How can one binder suit a surface that is greasy in one place and charged in the next? This site on microsomal glutathione S-transferase 3 from Sordariomycetes sets tyrosines and aliphatic side chains beside a cluster of mostly basic residues. The binding effects described here, like the structures behind them, are computed rather than measured.

Target sequence: MPGNIVTLNVPAEYGYVIMAASASFLLNTIHGVFTVQARKKSGLGYPVSYADKALADKDPNAYAFNCAQRAHANFTENHTSVLAALLISGLRTPVASASLGAVWVLSRAIYAKMYSSGGPKARVLGILGHYLTAYPLIVMAAYTGWAMTR

Starting minibinder, 94 residues: HHSLAGLSPEELLRRFMRAMFIMMFRELIPATKEDMAYSQLMIAHNREKRANAGDDEKKRAEADKNIKKYQDDLAEQKRFLVGFQAGLAAALAA

Here is the predicted structure of the unmutated complex.
């Protein structure tokens, strides 16, 4: 007896989704490199995860290490949901989804690099970039699932 | 028409977007305040370095450069904070 069958046709433009996802994997590795470099400049040995406040307030290198660690942790905390939403939403709207994913990756790269060494804009751009891309991707992924049940 | 117990898809989206903007500004505001506090601390730190530099023109110039940098950062952060506080108020009222 036949049941409901949904055929998923993956357009060639899904390649852009895969490229954005791949860039996010690379960016995670790049965060690791930044934290190693910042740790070296700070003089803090393993297993210290964050310089304490007293040190960070006096030593810009310790502050920069804390920024790099915070940026990497925030990236990792959100990467799973953003990646899943990108891969799912891309099934219906691959170019729009890949574009949002690319902006997310760029905003996180800017946050990671400029926040530790740049002015106030880096932290703002990172937070804006996350909210303005990640949440649209989540809604688009939910809509993709809903549309399949029609 | 949607059920009276549920909300229309449009109203659900509006509520989701409102919540998203509230969360965003609630993250931006304390982050900006933290950065302002650091900028203020670095201004004070470099003023002390400048005072202790004696006749070392290189150290005085470096301290002056850093004071200027953090003063500019602080001014920009103050402008951001005003905007984010207004944004939160607008999102809460929506």
């Amino acid at each position: 007896m036949p049941g409901n069958i949904v055929t998923l046709n993956v357009p060639a433009e899904y390649g852009y989704v895969i490229m954005a996802a791949s860039a996010s994997f690379l960016l995670n590795t790049i965060h690791g490199v930044f934290t190693v470099q910042a740790r070296k400049k700070s003089g803090l040995g393993y297993p210290v995860s964050y310089a304490d406040k007293a040190l960070a307030d006096k030593d810009p290198n310790a502050y920069a290490f804390n920024c790099a660690q915070r940026a990497h942790a925030n990236f990792t905390e959100n990467h799973t949901s953003v990646l899943a939403a990108l891969l799912i939403s891309g099934l219906r709207t691959p170019v729009a989804s890949a574009s949002l994913g690319a902006v997310w990756v760029l905003s996180r790269a800017i946050y990671a690099k400029m926040y530790s060494s740049g002015g106030p804009k880096a932290r703002v751009l990172g937070i804006l970039g996350h909210y303005l891309t990640a949440y649209p991707l989540i809604v688009m992924a939910a809509y993709t699932g809903w549309a399949m049940t029609r | 028409h949607h059920s009276l117990a549920g909300l229309s898809p449009e109203e659900l989206l509006r509520r989701f977007m409102r919540a998203m903007f509230i969360m965003m500004f609630r993250e931006l505001i304390p982050a900006t305040k933290e950065d302002m506090a650091y900028s203020q601390l670095m201004i004070a730190h470099n003023r002390e370095k400048r005072a202790n530099a004696g006749d070392d023109e290189k150290k005085r110039a470096e301290a002056d450069k850093n004071i200027k940098k953090y003063q500019d950062d602080l001014a920009e952060q103050k402008r951001f904070l005003v905007g984010f506080q207004a944004g939160l108020a607008a999102a809460l009222a929506a």

The binder's first helix lays Phe16, Met20, Met23, Met24 and Leu28 along the target helix spanning Val124 to Val139, then offers Glu34 and Asp35 to the target's arginines. Its second helix covers target Pro120, Lys121 and Val124. Each variant is made from the template, the best design so far, and compared with it. Replacements always refer to the binder.

What does Met24Arg do in the first helix? It brings a large predicted loss. Methionine lies against target Leu128 and Tyr131, whereas the arginine variant cannot be placed reliably. A charge probably suits this nonpolar patch poorly.

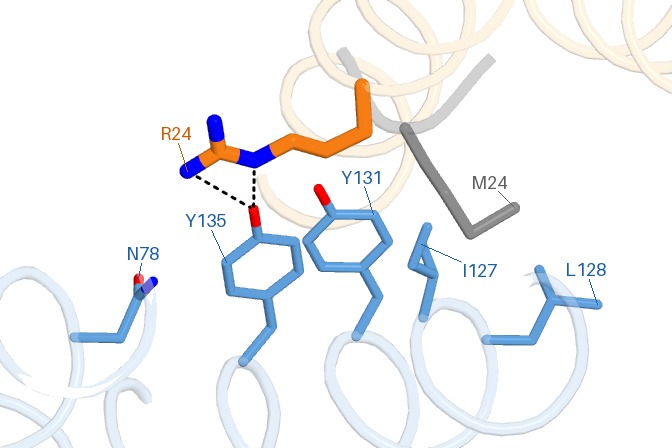
Met24Arg, with the old side chain gray and the new one orange, near target Ile127, Leu128, Tyr131 and Tyr135 in blue. Dashes in these pictures mark polar contacts in a single prediction; some don't hold up in repeat predictions, and the text doesn't count them.

How does Met42Trp fare, farther along that helix? Predicted binding is about the same, and the template stays. Methionine only grazes target Asp57, while tryptophan rests on Lys58 and Pro60, so added contact need not bring a benefit.

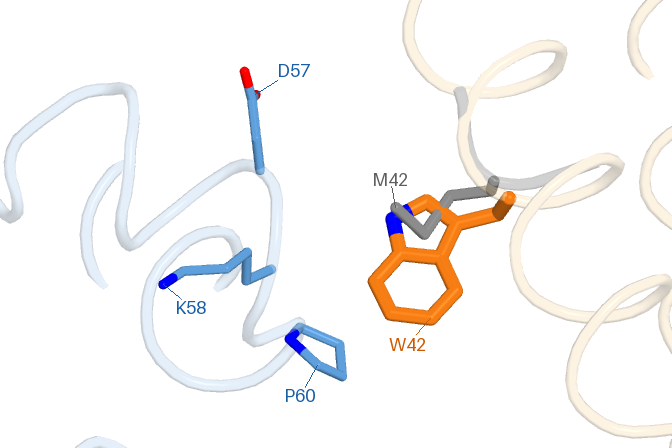
Met42Trp beside target Asp57, Lys58 and Pro60.

What follows from Leu28Trp + Asp35Gln? The pair is predicted to bind worse. Tryptophan keeps leucine's contacts with target Val124 and Ile127 and adds Leu128. Neutral glutamine, however, gives up the salt bridge to target Arg123, as does binder Glu34. Lost charge pairing is a plausible cause, though neither replacement is isolated.

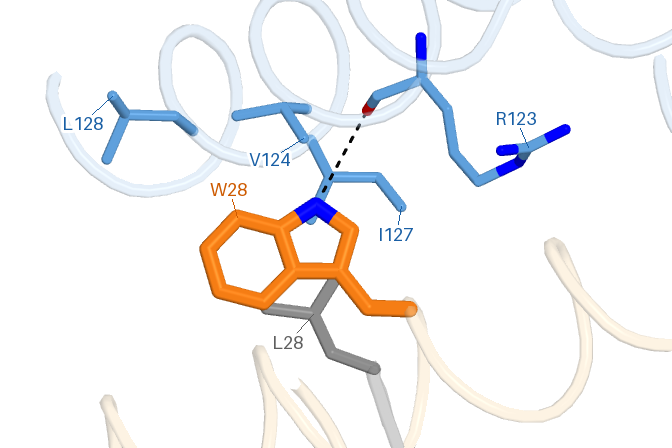
Leu28Trp among target Arg123, Val124, Ile127 and Leu128.

And Asp35Ala on its own? It is computed to be unfavorable. Alanine touches target Pro120 but cannot form aspartate's salt bridge with Arg123, which suggests that the negative charge matters here.

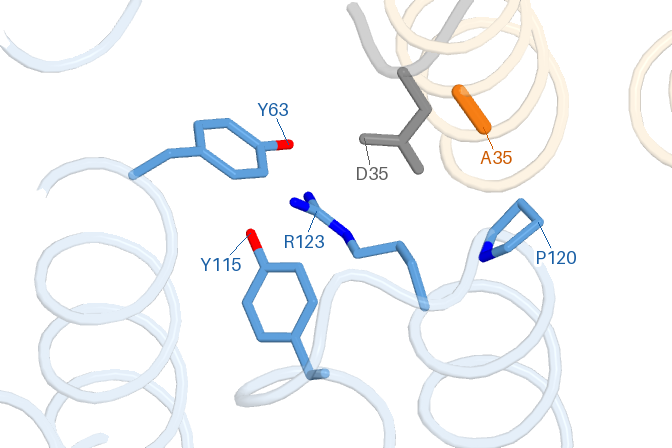
Asp35Ala with target Tyr63, Tyr115, Pro120 and Arg123.

What about Leu41Lys + Glu76Phe, one in each helix? This variant is far inferior by the score. In the template, leucine meets target Asp57, and glutamate lies on target Pro120 while pairing with Lys121. Phenylalanine cannot supply that charge, but the variant has no trustworthy placement and the blame cannot be divided.

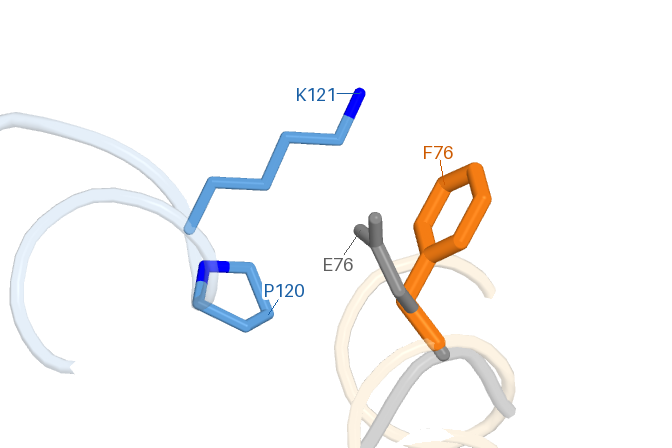
Glu76Phe near target Pro120 and Lys121, with the variant laid onto the template's pose.

Does Tyr38Ala + His45Trp change the prediction? Hardly, and neither replacement is kept. Alanine trades tyrosine's contact with target Tyr63 for Pro120. Where histidine brushed target Lys58, tryptophan covers Asp57 through Pro60 and Tyr63, and hydrogen bonds to the Asp57 backbone. Binder Glu34 also loses its bridge to target Arg70, so gains and losses may cancel.

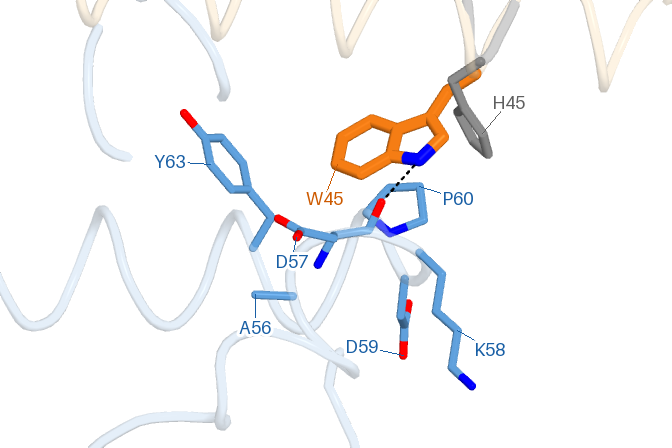
His45Trp with target Ala56 through Pro60 and Tyr63, the old binder laid onto the new pose.

Where does Glu34Gln + Leu41Lys lead? It gives a predicted loss. Glutamate's salt bridges to target Arg70 and Arg123 dwindle to a faint touch on Arg70. Lysine gains a bridge to target Asp57, which leucine merely contacted, but sits near the target's positive Lys53. Lost attraction and new repulsion could both contribute.

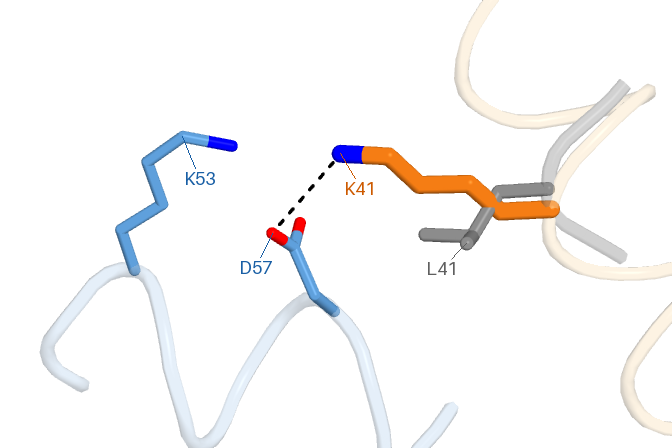
Leu41Lys with target Lys53 and Asp57.

What is the effect of Met20Tyr, early in the first helix? It is expected to hurt. Tyrosine retains the contacts with target Tyr131 and Tyr135 and adds a hydrogen bond to the Tyr131 backbone. Other contacts come and go, with binder Phe16 leaving target Val139. The rigid ring may shift the fit, but the contacts give no clear explanation.

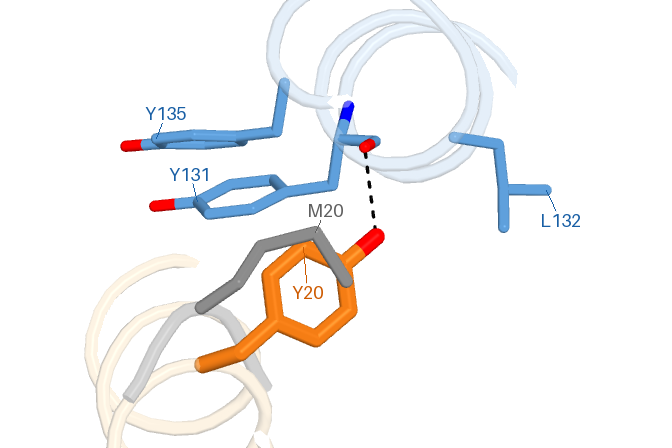
Met20Tyr beside target Tyr131, Leu132 and Tyr135.

How does Gln40Glu compare? It is computed to be roughly neutral and is not adopted. Neither side chain at this first-helix position makes lasting contact with the target.

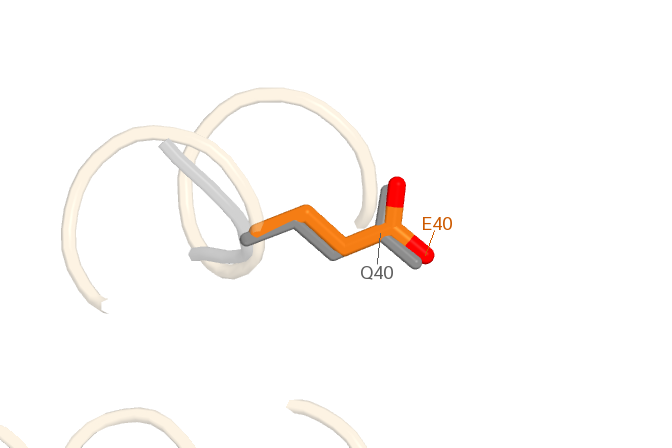
Gln40Glu, with no target residue near enough to draw.

What happens with Met23Asp? It is predicted to bind better and becomes the template. Methionine lay against target Tyr131 and Tyr135. Aspartate still touches Tyr131, hydrogen bonds to it through the binder backbone, and forms another hydrogen bond with Tyr135. Tyrosine offers a hydroxyl as well as a ring, which may explain why a polar partner fits. Farther away, binder Leu41 gains contact with target Lys58 and Tyr63.

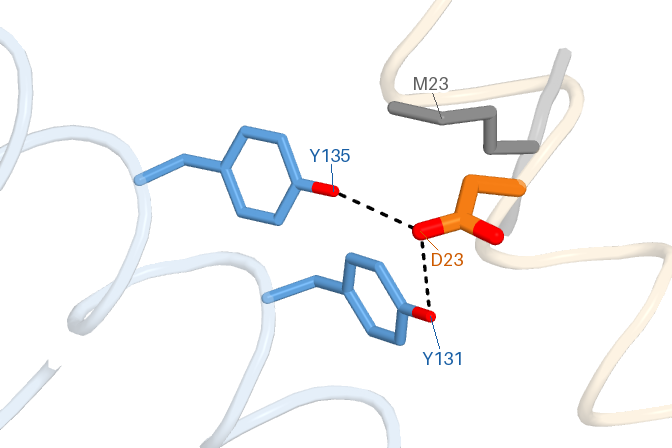
Met23Asp beside target Tyr131 and Tyr135.

What comes of Leu28Ile + Asp35Pro? The predicted loss is large. Leucine in this template touches only target Ile127, and isoleucine adds Val124 and Leu128. Yet binder positions 34 and 35 both lose their salt bridges to target Arg123. Proline, lacking a backbone NH, may also distort the helix, although its effect is not isolated.

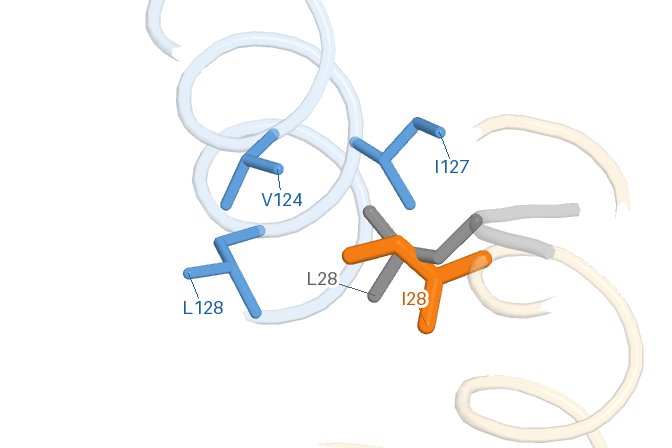
Leu28Ile with target Val124, Ile127 and Leu128.

How does the site respond to Leu41Arg + His45Arg? The variant is predicted to bind far worse. Leucine's packing against target Lys58, Pro60 and Tyr63 gives way to a glancing contact with Asp57, and binder position 45 nearly lets go of target Pro60. Binder Asp23 loses its hydrogen bonds too. Long cationic side chains may fit poorly beside the target's lysines.

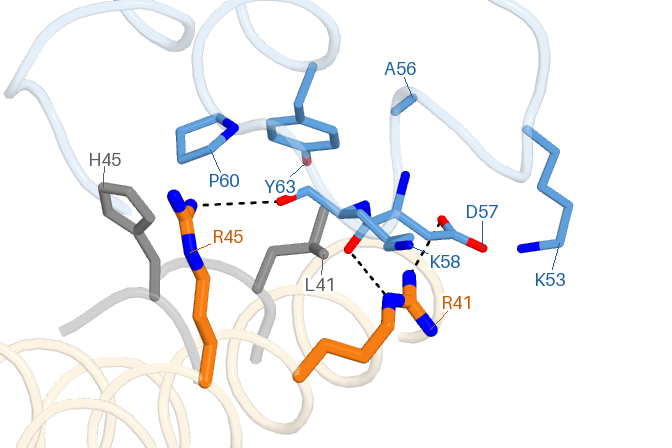
Leu41Arg + His45Arg near target Lys53, Asp57, Lys58, Pro60 and Tyr63.

What do Met17Val + Ala37Val do in the first helix? Together they are superior by the score, and both enter the template. Position 17 has no stable target contact before or after, while position 37 stays on target Tyr63, where valine may fill the space better. Neither can be credited alone. Binder Glu27 gains a hydrogen bond to target Asn74 while binder Asp23 loses its own, so those Asp23 bonds appear dispensable.

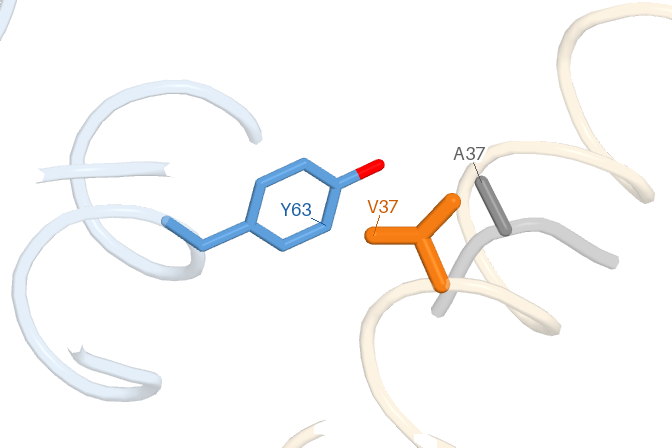
Ala37Val beside target Tyr63.

And Leu41Trp? It is computed to be strongly unfavorable. Tryptophan spreads over target Asp57 through Pro60 and hydrogen bonds to the Asp57 backbone, but lacks leucine's contact with Tyr63. Distant contacts rearrange as well, suggesting that the bulky ring changes how the helix sits.

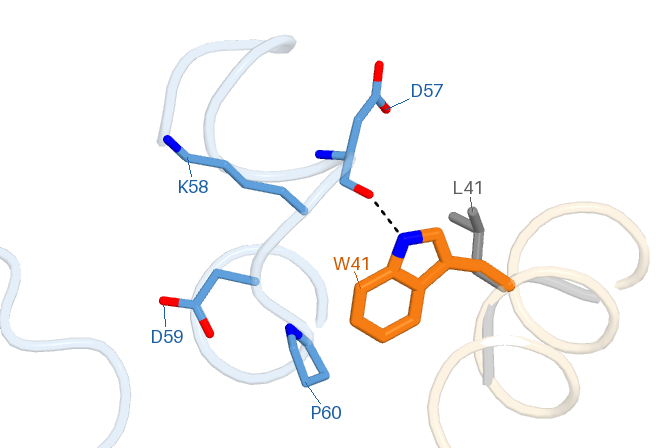
Leu41Trp with target Asp57 through Pro60, the old binder laid onto the new pose.

What does Gln40Glu do on the present template? Again the prediction scarcely moves, and glutamine stays. The position still has no steady partner on the target.

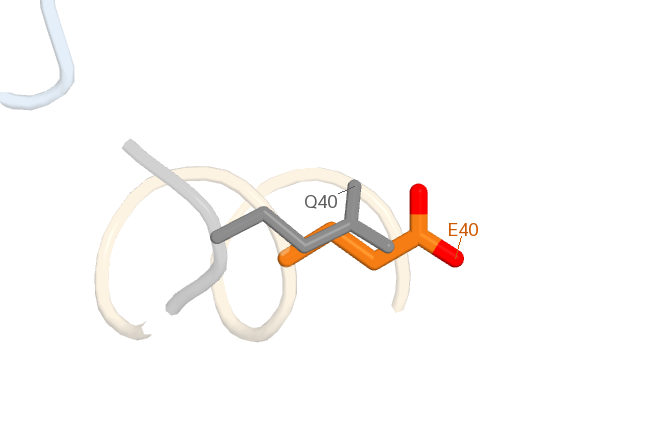
Gln40Glu, with no target residue within drawing range.

How does Pro30Ala fare within the first helix? It yields a predicted gain and is carried forward. Neither residue steadily touches the target, but alanine generally suits a helix better than proline, so the benefit may be indirect. Binder Phe16 regains target Val139 and binder Asp23 hydrogen bonds to target Tyr131, while some contacts lapse, including binder Glu27's bond to target Asn74.

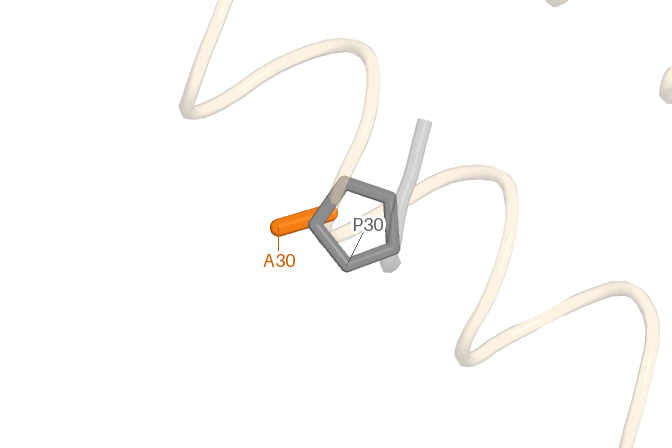
Pro30Ala, with no target residue close enough to show.

What results from Leu28Phe + Asp35Arg? The pair is expected to hurt greatly. Phenylalanine touches target Val124 and Ile127 just as leucine does. Arginine puts a positive charge beside target Arg123 in place of a salt bridge, and binder Glu34 loses its bridge there too. Charge reversal is the likelier cause, in keeping with Asp35Ala.

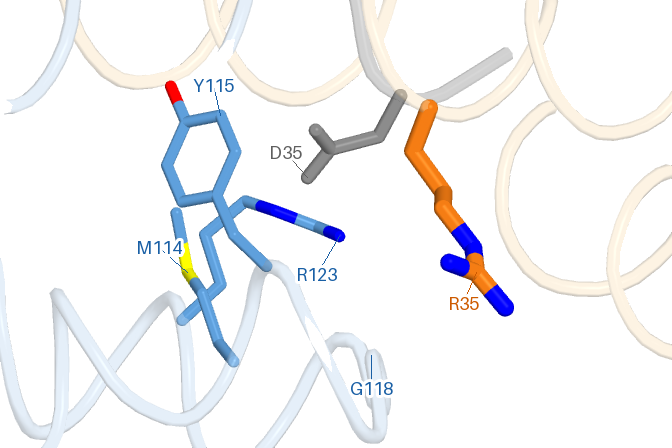
Asp35Arg near target Met114, Tyr115 and Arg123.

The best design overall carries Met17Val + Met23Asp + Pro30Ala + Ala37Val. It is predicted to bind far better than the start, with a confidently modelled interface.

Final sequence: HHSLAGLSPEELLRRFVRAMFIDMFRELIAATKEDMVYSQLMIAHNREKRANAGDDEKKRAEADKNIKKYQDDLAEQKRFLVGFQAGLAAALAA

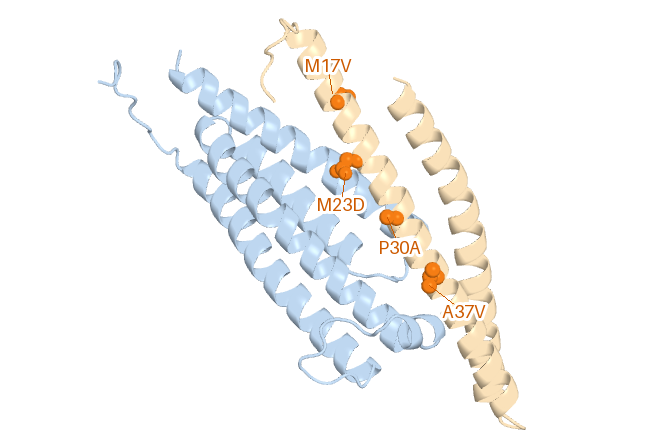
The final complex, with the target pale blue, the binder pale orange and side chains that differ from the start as orange spheres.

The predictions favor acidic residues at binder positions 34 and 35, facing target Arg70 and Arg123, with the clearest evidence for Asp35. Along the target's nonpolar helix they favor methionine at binder positions 20 and 24, flanked by Phe16 and Leu28, with aspartate at 23 beside target Tyr131. Position 28 changes only alongside 35, so its own preference remains open.

Around target Pro60 and Tyr63, the favored binder offers the moderately sized nonpolar Val37 and Leu41. Its second helix pairs Glu76 with target Lys121 and sets Phe80 and Phe84 against target Val124. The predictions argue against proline at binder position 30, arginine at 24, tyrosine at 20, removing the acid at 35, and tryptophan at 41. Positive charge at 41 also looks unpromising, though it appears only in paired replacements.